The target is ribosomal RNA small subunit methyltransferase E from Nitrospinota, a member of an enzyme family that methylates 16S rRNA. The sequence used here may cover only one domain of the protein.

Target sequence: MHRFFTSPENITDGKVILRGSDVVHIRTVLRLKRGDRIQVLDGRGNCYTVILTCVGRDQIESSINSKEDANNCESPLRICLGQGMVKGTGFDGIVRKSVELGVDRIVPVSANRCIPKLSQEDATKKMDRWQRIATAASKQCGRSRVPGIGPKSATVKEFCFFNRESDLKLIFWEEERSTRIKDLSYKNQLKSAAILIGPEGGFSSKEVENSKKYGFQSVSLGPRLLRTDTAPLAAISILQDRWGDL

The starting design was a 71-residue helical minibinder: RELDDFDFDKIFEAVIAQYEKDSGRRLSNKERKEAYPYLEGEWIELVVKYDLSQDQAEDALLEILEIYMAQ

Co-folded model of the target and the binder:
């Protein structure tokens, strides 16, 4: 059965209305008709089975046949990834693949060494693009919740402050030579983790020291220098293996 | 199919050109800048989720653009 996401405001009085590109997906690509069934996810953990009542030019009308908890593909560990901005389109790939690995939130981080300041308009467009990528990746991998991007970019200090209450707080630093994730002494029942991955130039010593003031620990991802698009995937995979659902 | 198997810049320009031909409208530079990331997101979903050919994806994108521009 085909799955679609919609905003909760489109679900009212036992009905679901689909507009925009989903109309093309339903009518033109899938060639569904009145009486056909689809699943609609509200991004809040609910899955609706709906029956199409009208397949129009500009919108799809449907009635709710049943409601159930979405199939839970969500990790018990909530991972917030603070990712240093990367050149070109590399951030897009990090978003897609981190979603597949079960990340809960991705925050673009403005580290000292790599980021020219974007205009507010350019920053808004990039955030919207990355949110669309996260939505598409969630649909593709079958997640019932779409990870949030942002809501805004953050400095290292801002990221650390906003995540100071996370159970596990890590900053991955290339100059860290002794501490790996496996060396950390934590209980087996962690619910949240905030992790910082640097841009190509890495984090400055001052950024690392500032993170420690908020309870972040510097850690290594092994003896080889990982590219910025490799490091977050390795980190998330290790966390998911130890405290999550891998 | 992988996303790198396609040249989205060429797909985007082809879809815009066909829309302008069919509708008689021309997109402004602002409209093109806004449409590009939107159609790219839709193209990603069409290719990854439905395994469409380039021609099928272009046809679907054209219809998506028509709905987008009618708002």
């Amino acid at each position: 059965m085909h799955r679609f996401f919609t905003s909760p405001e489109n679900i009212t009085d036992g009905k679901v209305i689909l507009r925009g590109s989903d109309v093309v997906h339903i009518r033109t690509v899938l060639r569904l008709k009145r009486g056909d069934r689809i699943q609609v996810l509200d991004g809040r953990g609910n899955c609706y089975t709906v029956i199409l009542t009208c397949v129009g030019r500009d919108q799809i009308e449907s009635s709710i046949n049943s409601k159930e908890d979405a199939n839970n593909c969500e990790s018990p560990l909530r991972i917030c990834l603070g990712q240093g901005m990367v050149k070109g389109t590399g951030f897009d790939g990090i978003v897609r693949k981190s979603v597949e690995l079960g990340v809960d939130r991705i925050v673009p981080v403005s580290a000292n060494r790599c980021i020219p300041k974007l205009s507010q308009e350019d920053a808004t467009k990039k955030m919207d693009r990355w949110q669309r990528i996260a939505t598409a990746a969630s649909k593709q991998c079958g997640r019932s919740r779409v990870p949030g991007i942002g809501p805004k970019s953050a400095t290292v200090k801002e990221f650390c402050f906003f995540n100071r209450e996370s159970d596990l707080k890590l900053i991955f630093w290339e100059e860290e030579r002794s501490t790996r994730i496996k060396d950390l002494s934590y209980k087996n029942q962690l619910k949240s983790a905030a992790i910082l991955i640097g841009p190509e130039g890495g984090f400055s010593s001052k950024e690392v020291e500032n993170s420690k003031k908020y309870g972040f620990q510097s850690v290594s991802l092994g003896p080889r220098l990982l590219r910025t698009d490799t490091a977050p995937l390795a980190a998330i995979s290790i966390l998911q293996d130890r405290w999550g659902d891998l | 199919r992988e996303l790198d198997d396609f040249d989205f810049d060429k797909i985007f320009e082809a879809v815009i050109a066909q829309y302008e031909k069919d509708s008689g409208r021309r997109l402004s530079n602002k409209e093109r800048k806004e449409a590009y990331p939107y159609l790219e997101g839709e193209w990603i979903e069409l290719v990854v989720k439905y395994d469409l050919s380039q021609d099928q994806a272009e046809d679907a994108l054209l219809e998506i653009l028509e709905i987008y521009m009618a708002q």

The site was mostly helical and had two main parts. One stretch of the target, from G20 to L30, offered small hydrophobic side chains mixed with polar ones such as H25, R27 and T28. The other, from R129 to Q140, was rich in positive charge. The binder met them with its second and third helices and the loop between the two.

Each variant was made from the best design so far, called the baseline, and compared with it. All structures and effects described here were computed by a predictive model, and none was measured.

The first variant, E2→D, was predicted to be binding-neutral. Binder residue E2, in a loop at the start of the chain, had no consistent contact with the target, and the shorter aspartate only grazed the target's R96. Both side chains are acidic, and so faint a contact apparently added little. The baseline kept E2.

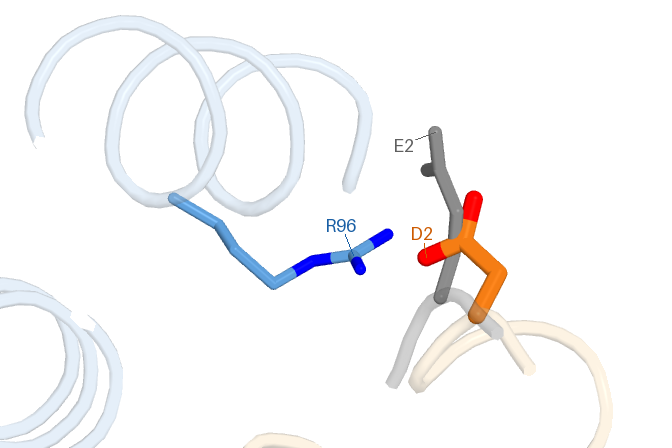
E2→D near the target's R96, with the old binder overlaid on the new pose, the old side chain in gray, the new one in orange and target residues in blue. Dashes in these pictures mark polar contacts in a single prediction; only those that persist from model to model count as bonds in the text.

With L3→Y and Y38→Q together, the binder was expected to bind the target less readily. L3 had made no lasting contact from its loop, while Y38, on the binder's second helix, had brushed the target's S21 and R132. The variant could not be placed on the target with confidence, so there were no new contacts to read. Either edit, or both, could have been responsible, and neither was kept.

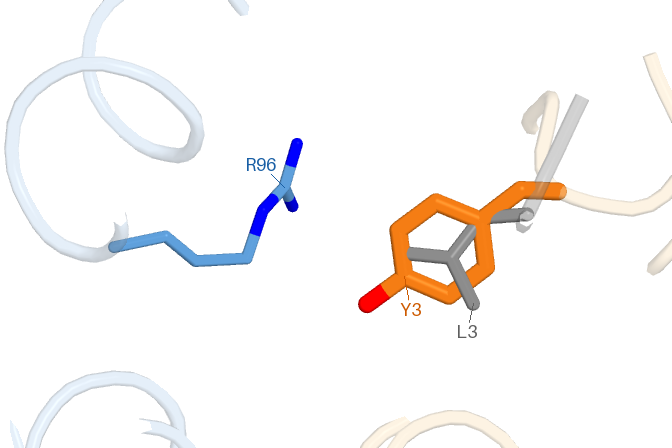
L3→Y and the target's R96, with the variant overlaid on the earlier design's pose.

Upon Y50→F, the modelled complex formed about as readily as before. Y50 sat in the loop after the binder's second helix, lying against the target's H25, V29 and L30 and hydrogen-bonding to H25. Phenylalanine, which lacks the hydroxyl, gave up that bond but covered the same residues. Elsewhere, the binder's E42 stopped packing against S21, and its L46 against H25. The hydroxyl thus seemed dispensable, but removing it brought no benefit, and Y50 stayed.

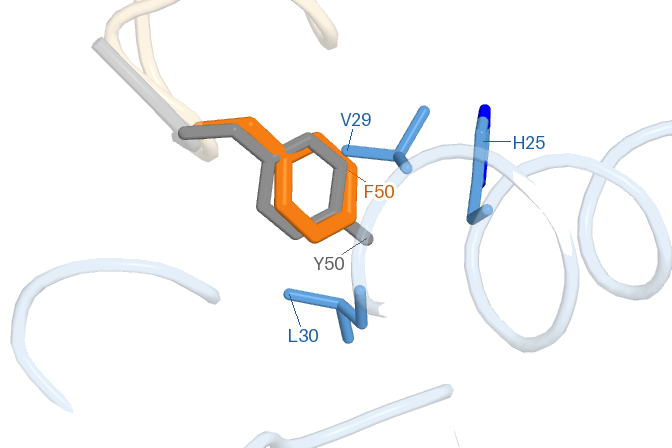
Y50→F beside the target's H25, V29 and L30, with the old binder overlaid on the new pose.

Y50→I, at the same position, gave a predicted fit looser than the baseline's. Where tyrosine had rested on H25, V29 and L30, the isoleucine variant yielded no reliable binding pose. Read alongside phenylalanine, this suggests that being hydrophobic was not enough. A flat aromatic ring can span a patch that a shorter, branched side chain may not reach across. The edit was dropped.

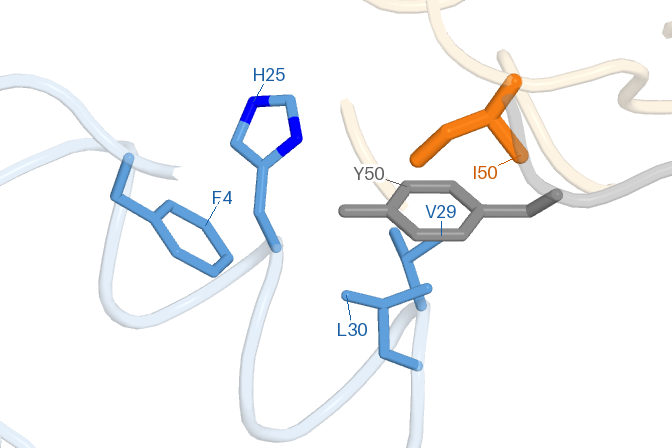
Y50→I with the target's F4, H25, V29 and L30.

With A60→Q, the binder's computed hold on the target loosened. A60, on the binder's third helix, had just touched the target's V24 and V29, and with glutamine there the model found no trustworthy arrangement of the complex. A plausible reading is that the helix ran too close to those valines to fit a larger side chain. Alanine remained.

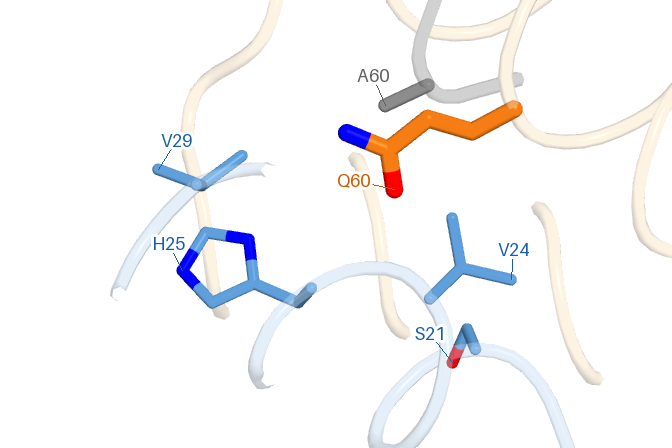
A60→Q among the target's S21, V24, H25 and V29.

Given E45→D and Y68→K, predicted binding stayed level. E45, on the binder's second helix, had packed against the target's H25 and K139 and formed a salt bridge with K139. Aspartate kept the salt bridge and the H25 contact, losing only the packing on K139, so a shorter acid could still reach its partner. Position 68, on the third helix, made no regular contact as either tyrosine or lysine. Neither edit was carried forward.

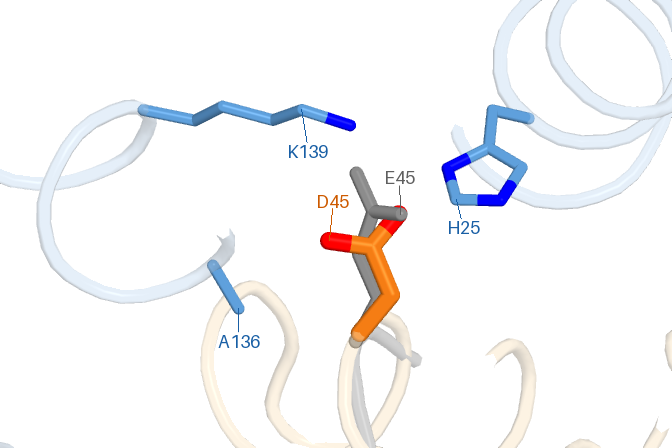
E45→D near the target's H25, A136 and K139, with the old binder overlaid on the new pose.

K49→M was a large gain for predicted binding. K49, at the end of the binder's second helix, had hydrogen-bonded to the backbone of the target's R3. Methionine instead settled against A136 and K139. It is about as long and flexible as lysine but uncharged, which likely suited both the methyl group of A136 and the hydrocarbon stem of K139. Removing a positive charge beside a basic part of the target may also have helped.

The gain came even though the binder's E42 lost its hydrogen bond to H25 and its E45 no longer packed on that histidine. This variant became the baseline.

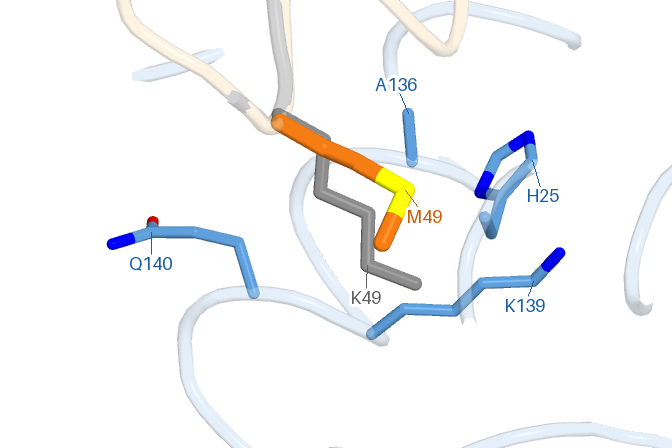
K49→M with the target's H25, A136, K139 and Q140, the old binder overlaid on the new pose.

Carrying K10→E, the binder was predicted to bind much as before. Position 10, on its first helix, had no steady contact with the target before or after. Reversing a charge away from the interface made little apparent difference here, and K10 was retained.

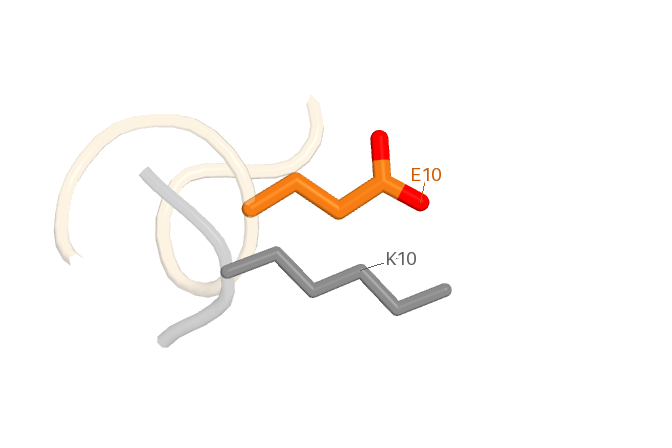
K10→E, with no target residue close enough to draw.

Upon A57→L and E63→Q, the complex formed more readily in the prediction. Both positions lay on the binder's third helix, where residue 57 stayed clear of the target in either form. E63 had packed on the target's V24 and T28, with a hydrogen bond to T28 and a salt bridge to R27. Glutamine, nearly the same shape, preserved the packing and the T28 bond and met R27 with a neutral hydrogen bond.

Leucine might have steadied the binder itself, but since the edits arrived together, neither could be given the credit. Both entered the baseline.

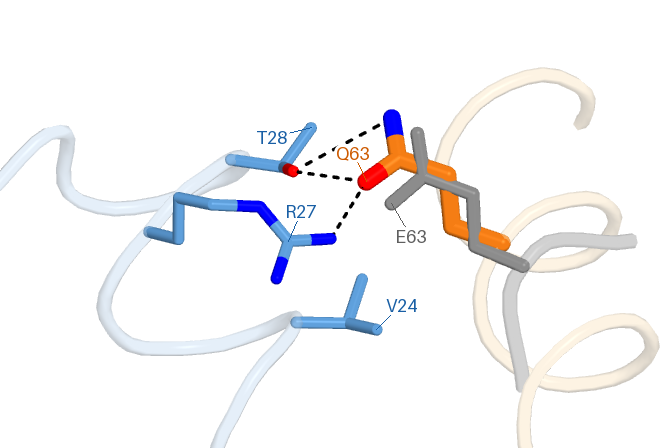
E63→Q facing the target's V24, R27 and T28.

Y36→K came out tighter than the baseline in the model. Neither the tyrosine nor the lysine, on the binder's second helix, made lasting contact with the target, so the contacts did not explain the improvement. Lysine is generally comfortable on a helix surface, and an indirect effect on the binder's fold was possible. K36 was carried forward.

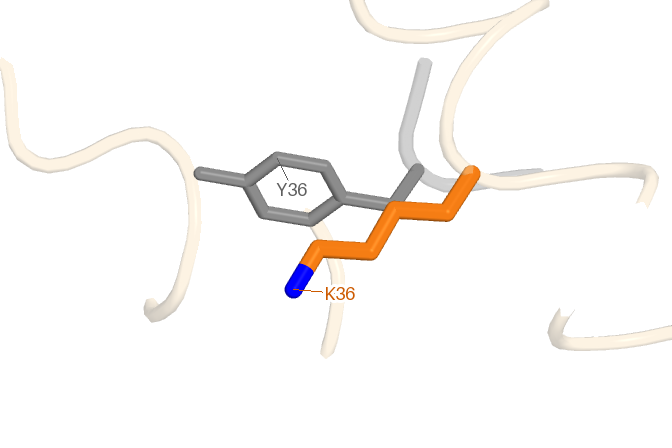
Y36→K, with no target residue near enough to appear.

With L62→V and Q63→E, the predicted hold on the target was essentially unchanged. Position 62, on the binder's third helix, did not engage the target as leucine or valine. Glutamate at 63 restored the salt bridge with the target's R27 while keeping the packing on V24 and T28 and the hydrogen bond to T28. The binder's I67 also picked up a contact with V23.

Unless the two edits offset each other, charge at position 63 mattered little, which was another reason not to attribute the earlier gain to glutamine alone. The baseline kept L62 and Q63.

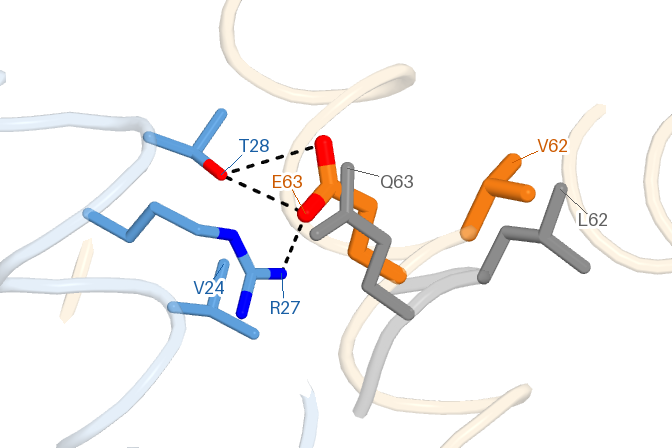
Q63→E and L62→V, shown with the target's V24, R27 and T28.

Given I44→Q, computed binding dropped. I44, on the binder's second helix, had nestled against the target's R129, R132 and I133. Glutamine only skimmed the arginines and lost I133 altogether. The binder's E45 also traded its packing on R132 for packing on H25.

A polar residue might look like a natural partner for arginines, but their charged tips sit on long hydrocarbon stems. Together with I133, those stems probably formed a greasy patch better served by isoleucine, which stayed in place.

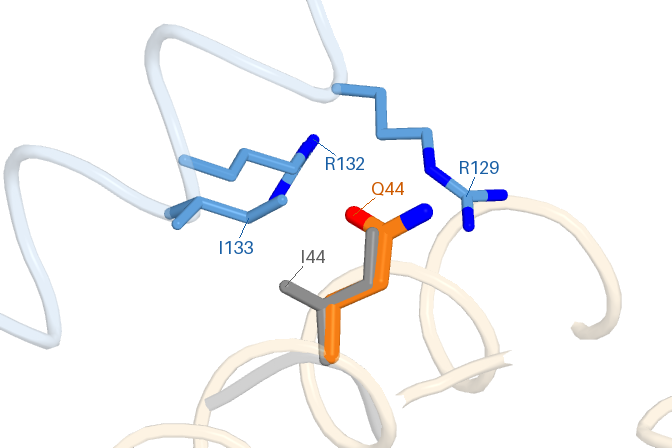
I44→Q against the target's R129, R132 and I133.

Q63→N was a loss for predicted binding. Glutamine had packed on the target's V24 and T28 and hydrogen-bonded to R27 and T28. Asparagine carries the same amide on a side chain one carbon shorter, and it retained only the contact with V24. Since glutamate and glutamine had both reached R27 and T28, length appeared to be the key requirement at this binder position. The edit was not adopted.

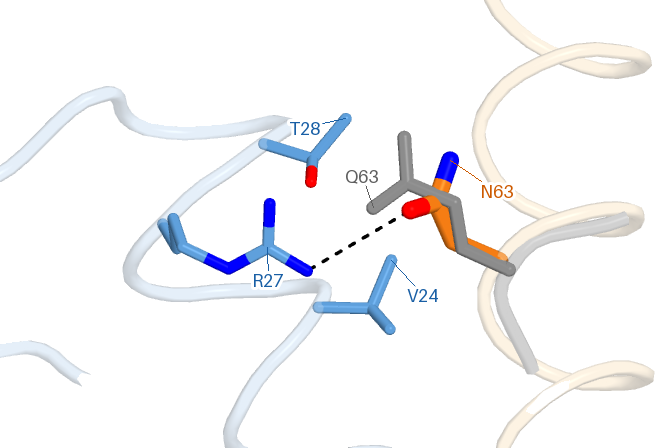
Q63→N with the target's V24, R27 and T28.

With D59→L, the binder was expected to bind about as readily as the baseline. D59, on its third helix, had only a glancing contact with the target's T28, whereas leucine packed against it. That extra contact brought no clear advantage, perhaps because it lay at the rim of the interface and buried little surface. D59 was left as it was.

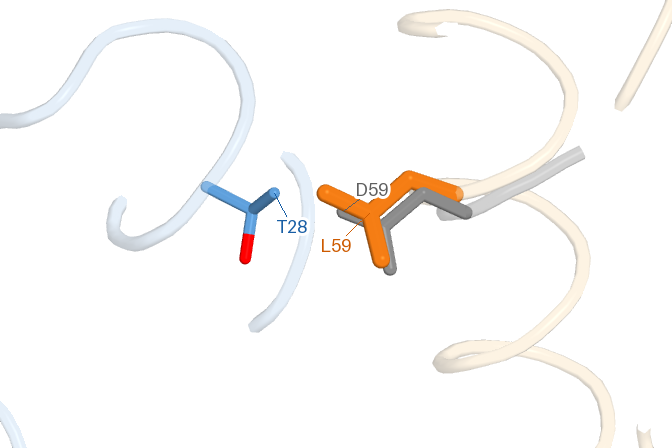
D59→L next to the target's T28.

Upon A60→I, the modelled complex formed less readily. Isoleucine packed against the target's V24 and V29, which the binder's alanine had only touched lightly, so the contacts alone looked like an improvement. Yet a polar and a hydrophobic replacement had now both fared worse, pointing to size as the likely problem. Extra bulk here may have kept the third helix from seating well, and A60 was kept.

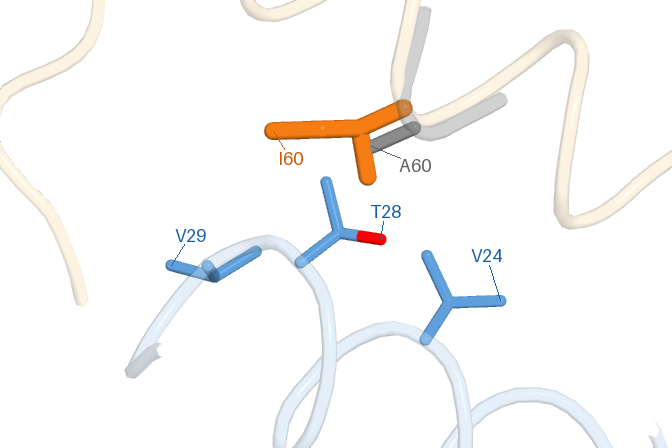
A60→I beside the target's V24, T28 and V29.

The best design overall therefore carried Y36→K, K49→M, A57→L and E63→Q. It was predicted to bind far better than the starting design, and its interface was modelled with confidence.

Final sequence: RELDDFDFDKIFEAVIAQYEKDSGRRLSNKERKEAKPYLEGEWIELVVMYDLSQDQLEDALLQILEIYMAQ

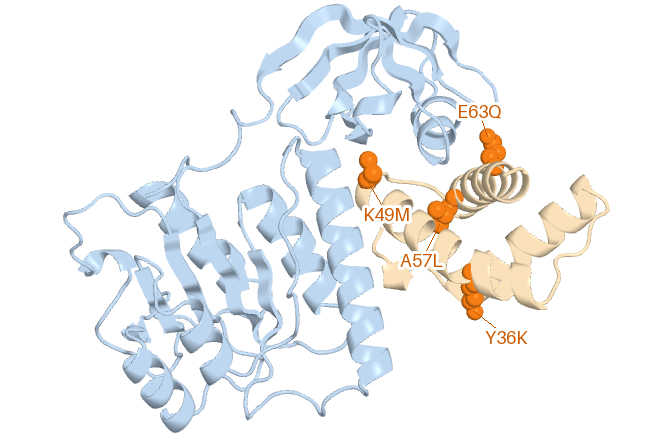
The whole final complex, with the target in pale blue, the binder in pale orange and the side chains that differ from the start as orange spheres.

In the final model, several unedited binder residues also took part. At the start of the chain, E2 formed a salt bridge with the target's R96, L3 packed on I133 and D4 hydrogen-bonded to T89. On the second helix, V48 lay against R96, A136 and A137, while E42 and E45 both paired with R132. L46, L52, I64 and I67 lined the target stretch from G20 to V29.

On the target's basic helix, the predictions favor hydrophobic packing with acidic residues alongside. That means methionine at binder position 49 against A136 and K139, isoleucine at 44 against R129, R132 and I133, and an acid at 45 within reach of K139. On the other part of the site, they favor an aromatic ring at 50 over H25, V29 and L30, a small alanine at 60 beside V24 and V29, and glutamine or glutamate at 63, long enough to reach R27 and T28. The choices they argue against are lysine at 49, a polar amide at 44, a branched aliphatic residue in place of the ring at 50, a shortened side chain at 63 and added bulk at 60.